The binder covers a surface of the DUF3168 domain-containing protein that centres on a largely hydrophobic loop, with strands beside it and charged helical residues nearby. The binder is a 65-residue miniprotein that lays a strand along this loop and a helix against its flank. The structures and outcomes described here all come from a prediction model, and no binding was measured.

Target sequence: MNVAERALQLKNKVFEALETDPALLLLADPANIFELAVPIGIKSKPAYIVVQELDYRTTKWADGKPIKDSAVYQIDVYNDSSCDQILAAVIGVMNRMDFQTGILINDFLKDEGLIRKGRRFEANILI

Starting binder: QRPFKYVLYEPPVGLPSLKMEPGKPKTVTLETFTDPADKAFFRDIFERNWARYDRAKRLREGEPQ

At the start, binder K5 and V7 form backbone hydrogen bonds with target I40 and V38. The following binder loop reaches onto the target's strands, while binder helix residues from F41 to K57 face target L36, E35, A31 and their neighbours. Each step mutates the reference, meaning the best design so far, and is compared with it. Mutations always refer to the binder.

## Step 1: V13N

V13N leaves predicted binding about the same. In the binder loop, valine rests against target L54 and hydrogen-bonds through its backbone to target Q52. Asparagine replaces these contacts with a hydrogen bond to the L54 backbone, apparently an even trade. The starting design remains the reference.

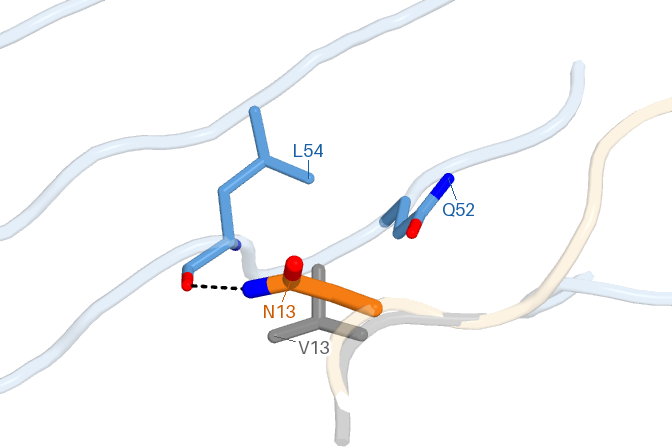
V13N beside target Q52 and L54, with the old side chain gray, the new one orange and target residues blue. Only one of the repeated predictions is pictured each time, with dashes for its possible hydrogen bonds; the description keeps to bonds found in a majority of the models.

## Step 2: I45R

With I45R, the design is less likely to bind, by the model. This helix isoleucine lies against target E35 and L36. Arginine keeps only the E35 contact and brings a positive charge near target K11, while binder F41 also loses touch with L36. Repulsion and poorer hydrophobic cover may both contribute.

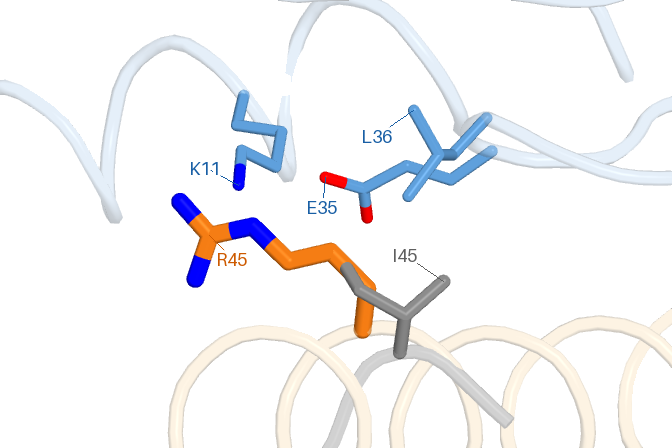
I45R with target K11, E35 and L36.

## Step 3: N49D/R52Y

Predicted binding is much weaker after N49D/R52Y. In the reference helix, N49 hydrogen-bonds to the backbone of target E35 and A37, and R52 lies on target F15 while forming a salt bridge with E35. The variant cannot be placed reliably. Aspartate lacks the amide's hydrogen-bond donor and tyrosine lacks the positive charge, so either could be responsible.

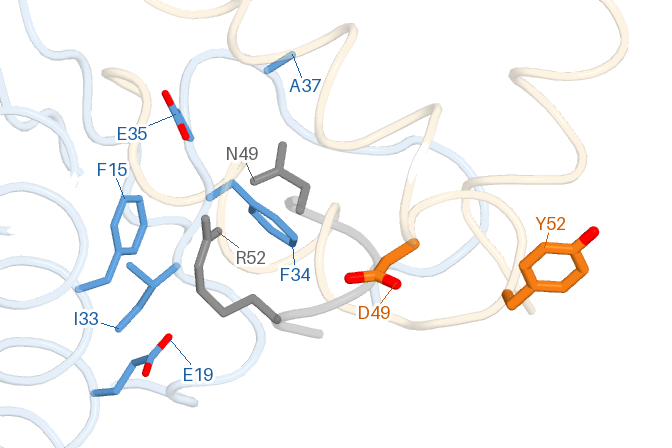
N49D/R52Y laid onto the reference pose, near target F15, F34, E35 and A37.

## Step 4: L8D

L8D makes the design far less likely to bind, by the model. Binder L8 sits in the first strand, against target L36 and A37. With aspartate there, no dependable pose emerges. A likely reason is the cost of stripping water from a carboxylate to put it against nonpolar side chains.

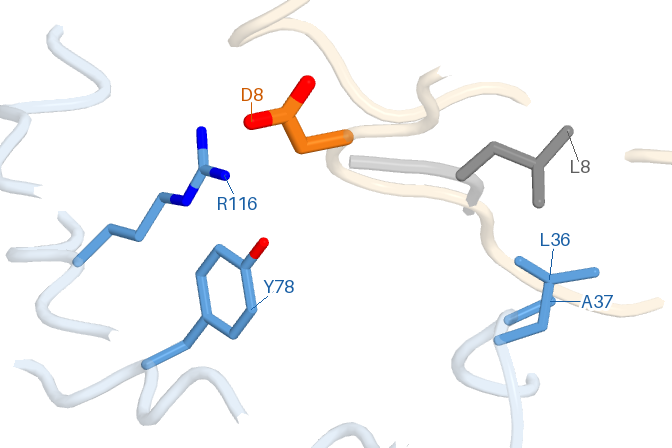
L8D laid onto the reference pose, with target L36, A37, Y78 and R116.

## Step 5: F42M

F42M strengthens predicted binding. Both side chains reach from the binder helix to target L36, so the contacts alone do not explain the gain. Flexible methionine may fit around the leucine more easily than a rigid ring. F42M is carried forward in the new reference.

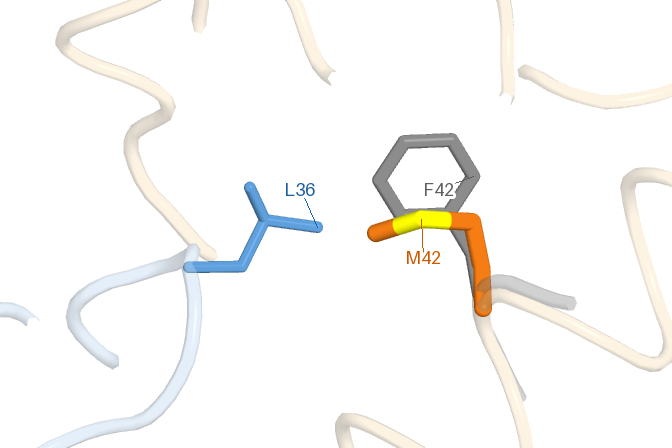
F42M next to target L36.

## Step 6: Y9V/R60L

The pair Y9V/R60L sharply weakens predicted binding. Binder Y9 extends from its loop across target V38, Y78, L109 and L114, whereas valine reaches only Y78 and R116. In the binder helix, R60 touches target P30, but leucine finds no lasting partner. Losing the ring's broad coverage is a plausible cause, although neither mutation is tested alone.

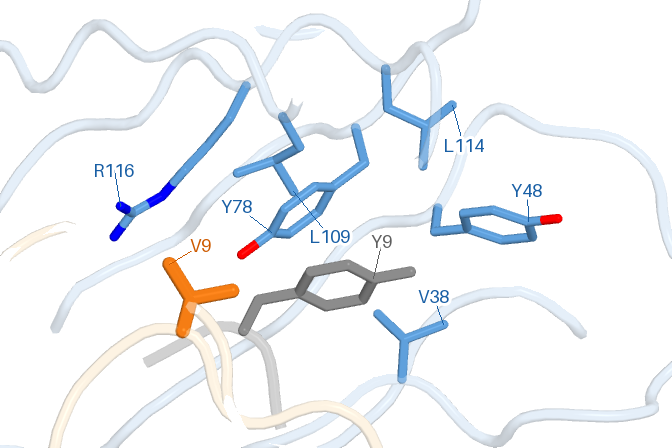
Y9V among target V38, Y78, L109, L114 and R116.

## Step 7: K5R/R52E

By the model, K5R/R52E is much less likely to bind. Arginine at strand position 5 preserves lysine's backbone hydrogen bond and packing with target I40. Glutamate at binder position 52 gives up target F15 and the E35 salt bridge, and sits near the negative target E19. This points to the charge reversal, without ruling out a cost from K5R.

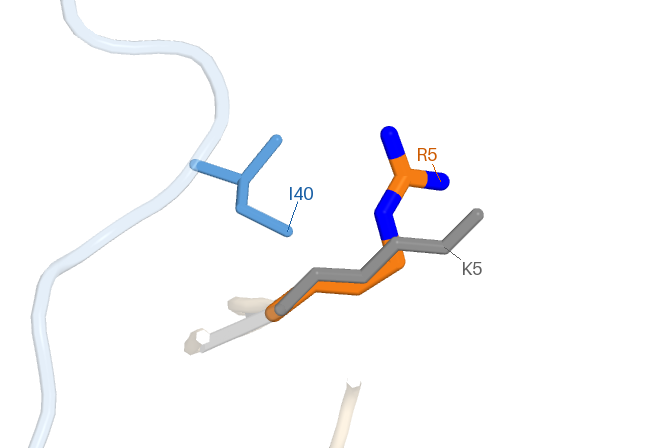
K5R alongside target I40.

## Step 8: P25Y

Predicted binding weakens with P25Y. The loop proline touches target E112; tyrosine keeps that contact and adds a hydrogen bond to it, so the contacts do not account for the result. Proline restricts the backbone and may help hold this loop in shape.

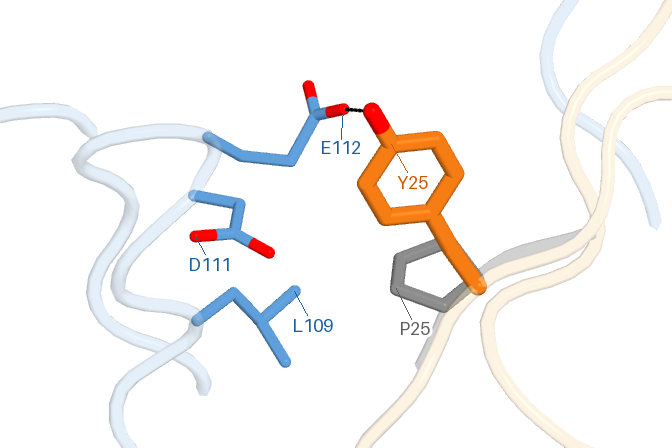
P25Y with target L109, D111 and E112.

## Step 9: Q1Y

Q1Y lowers the modelled likelihood of binding. The binder's first residue only grazes target I42 as glutamine, and makes no consistent contact as tyrosine. So small a change at the interface offers no clear explanation.

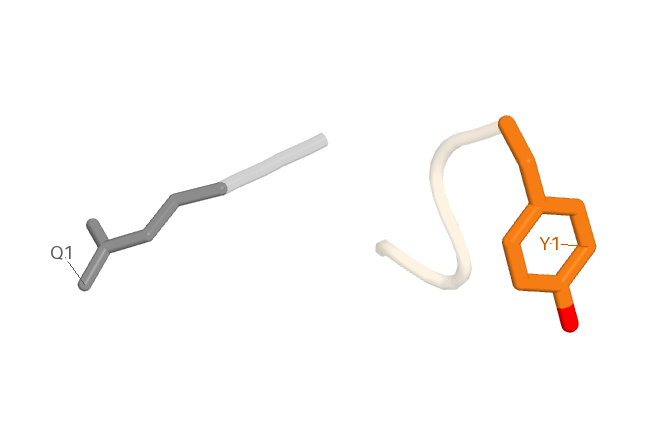
Q1Y with the old binder laid onto the new pose and no target residue close enough to draw.

## Step 10: N49S

N49S gives weaker predicted binding. Asparagine fits against target F34 and E35 and hydrogen-bonds to the backbone of E35 and A37. Serine merely brushes target F34, A37 and P39. It is probably too short to make the same bonds from the helix, and a new contact between binder F46 and target A37 does not make up the difference.

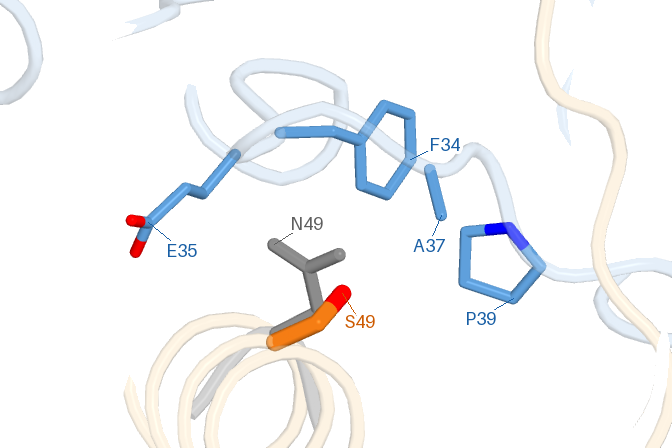
N49S with target F34, E35, A37 and P39.

## Step 11: I45F

With I45F, predicted binding is far weaker. Phenylalanine touches target E35 and L36 just as isoleucine does, so no lost partner explains the drop. The larger ring may crowd the space between the binder helix and the target, which would make size matter here as well as hydrophobicity.

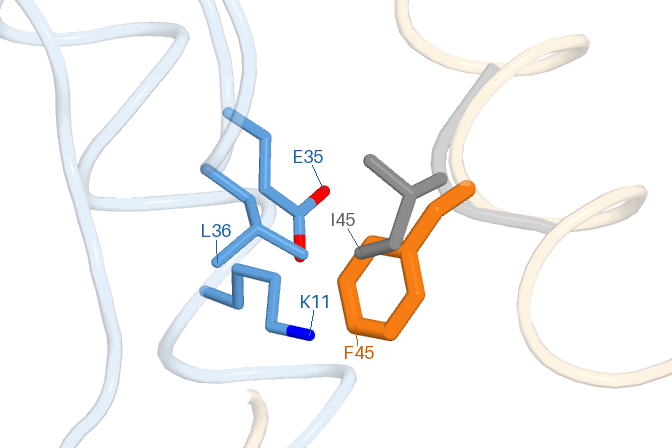
I45F near target K11, E35 and L36.

## Step 12: V7N

The V7N variant is about as likely to bind as the reference, by the model. Both residues touch target I40 and pair with the backbone of target V38. That hydrogen bond uses no side-chain atoms, which may explain why this strand position accepts a polar replacement. The reference keeps valine.

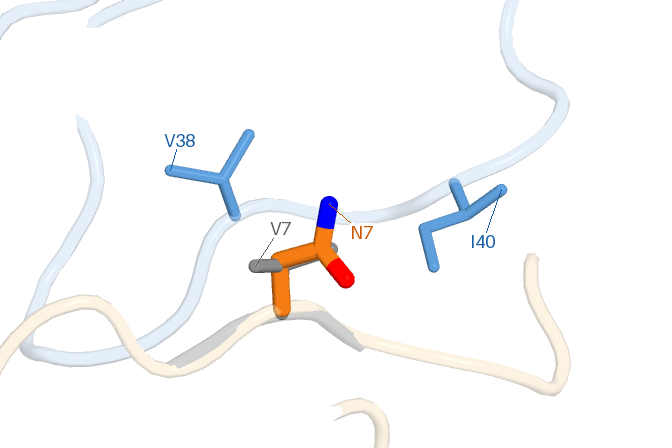
V7N beside target V38 and I40.

## Step 13: R52E/R60E

R52E/R60E greatly weakens predicted binding. In the reference, these helix arginines meet target F15 and E35, and target P30, respectively; the variant has no trustworthy pose. Two new negative charges probably suit this surface poorly, given target E19, D29 and E35. The result echoes step 7, although R52E is again accompanied by another mutation.

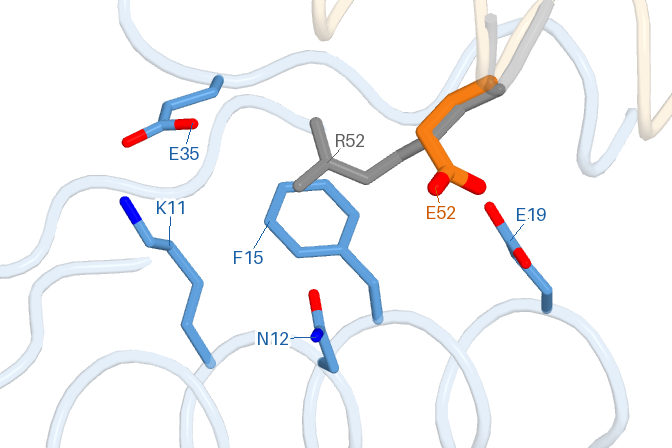
R52E with target K11, N12, F15, E19 and E35.

## Step 14: L8E

L8E leaves the design much less likely to bind, by the model. Glutamate loses the leucine's contacts with target L36 and A37, and the pose shifts: binder P3 replaces K5 as the backbone partner of target I40. Together with L8D, this suggests that the site rejects negative charge and that leucine helps align the strand.

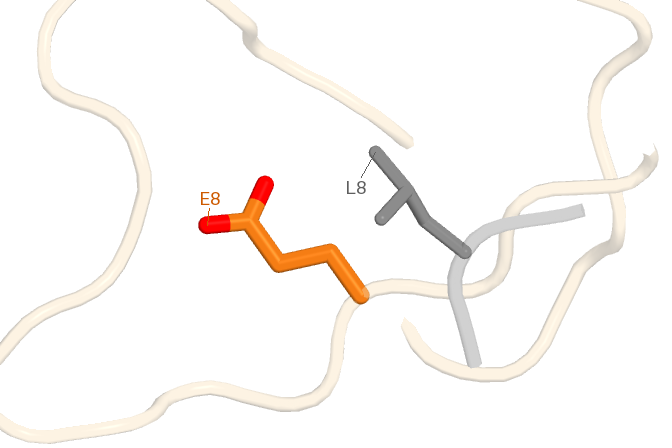
L8E with the old binder laid onto the new pose and no target residue within drawing range.

## Step 15: P3M

Predicted binding is weaker for P3M. In the reference, this proline just ahead of the first strand nestles against target P39 and I42. Methionine holds no stable target contact. The compact ring may supply both a close fit and a backbone shape that the flexible residue cannot.

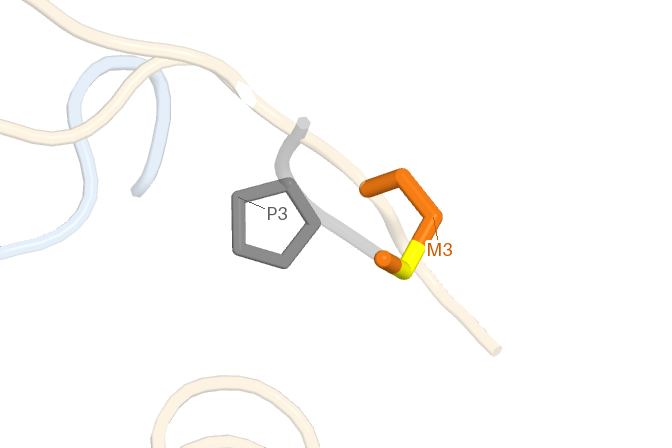
P3M with the old binder laid onto the new pose and no target residue near enough to show.

## Step 16: Y53R

Y53R makes little difference to predicted binding. The helix tyrosine contacts target A31, F34 and I42. Arginine loses F34 but keeps the other two, and hydrogen-bonds to target N32 and the A31 backbone. The polar gains may offset the lost aromatic packing. The mutation is not kept.

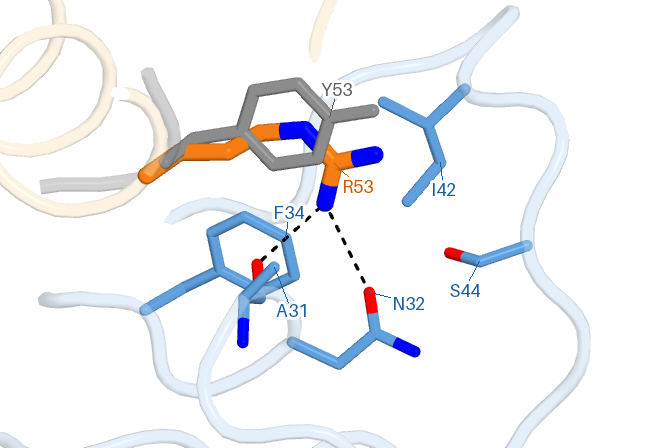
Y53R among target A31, N32, F34 and I42.

## Step 17: I45V

I45V is more likely to bind, by the model. Valine retains the contacts with target E35 and L36 using one carbon fewer. The partners do not reveal why this helps, but since the larger arginine and phenylalanine both fare worse, a tight space is a reasonable inference. I45V joins F42M in the reference.

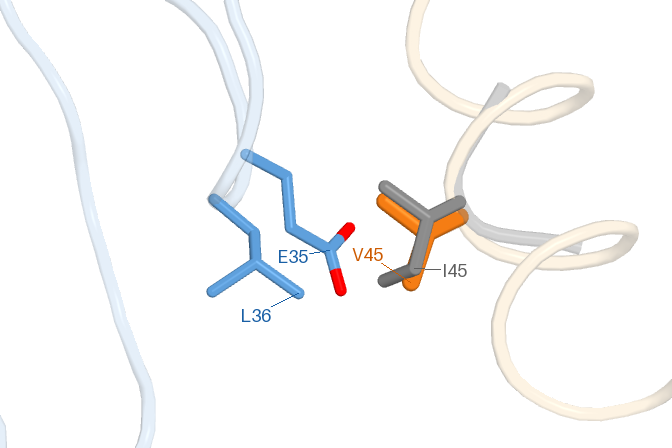
I45V against target E35 and L36.

## Step 18: A56I/E61N

Predicted binding grows stronger with A56I/E61N. Alanine at helix position 56 touches only target A31, whereas isoleucine also reaches E19 and P30. Binder position 61 has no persistent target contact before or after. The wider packing is the likelier explanation, but the two effects cannot be separated. Both mutations enter the reference.

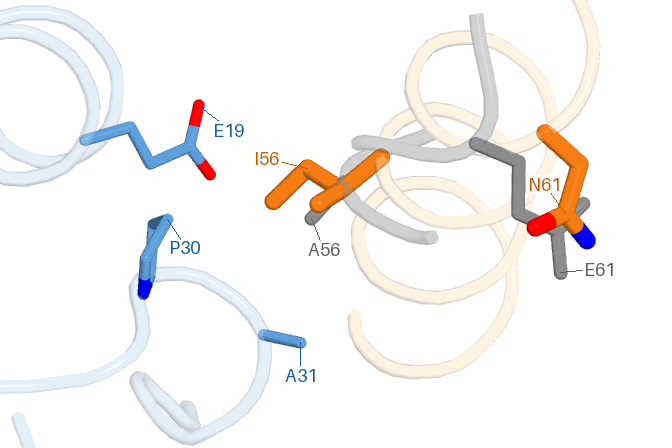
A56I/E61N with target E19, P30 and A31.

## Step 19: K57M

After K57M, predicted binding is essentially unchanged. This helix lysine forms a salt bridge with target D29 in the starting design, but has no regular partner in the current reference. Methionine only skims target A31, so little seems lost or gained, and lysine stays.

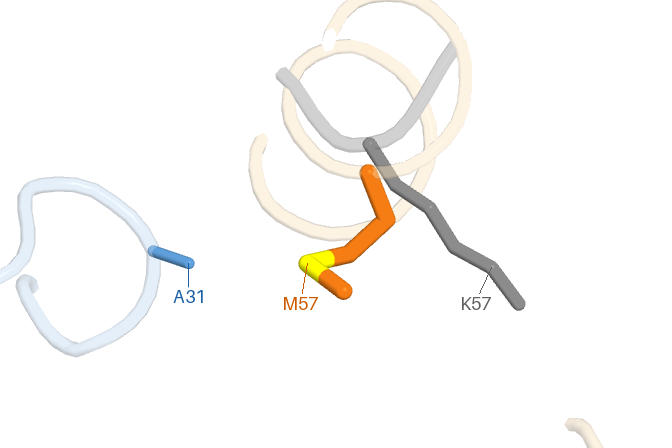
K57M near target A31.

## The final design and what the target wants

The best design is the one from step 18, carrying F42M/I45V/A56I/E61N. Its predicted binding is much stronger than that of the start, and its interface is modelled with confidence.

Final binder: QRPFKYVLYEPPVGLPSLKMEPGKPKTVTLETFTDPADKAFMRDVFERNWARYDRIKRLRNGEPQ

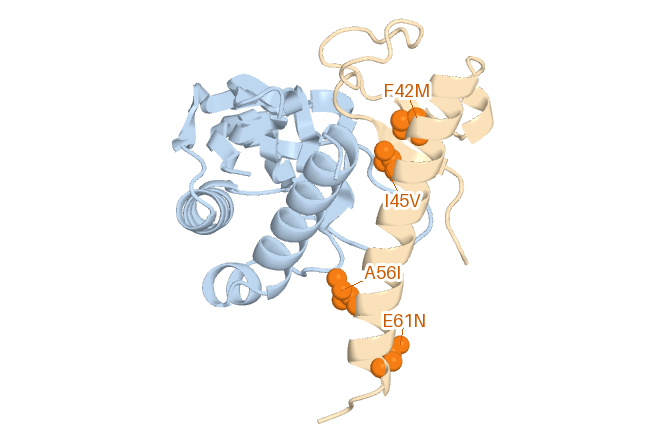
The final complex, with the target pale blue, the binder pale orange and side chains that differ from the start as orange spheres.

The predictions favor a binder strand that pairs with the backbone of target V38 and I40 through positions 7 and 5, with either valine or asparagine acceptable at 7. Beside it, they favor leucine at binder position 8 over target L36 and A37, and probably a large aromatic residue at 9. Proline is preferred to the replacements tried at binder positions 3 and 25.

Along the binder helix, the model prefers flexible, nonpolar methionine at 42 and small valine at 45, both against target L36, and asparagine at 49 to bond with the target backbone. Paired mutations give less direct support for arginine at 52, facing target F15 and E35, and for isoleucine at 56, over target P30 and A31. Position 53 accepts tyrosine or arginine.

The predictions argue against acidic residues at binder position 8, bulky ones at 45 and a shorter side chain at 49. They also appear to disfavor negative charge where the binder helix faces target E19, D29 and E35.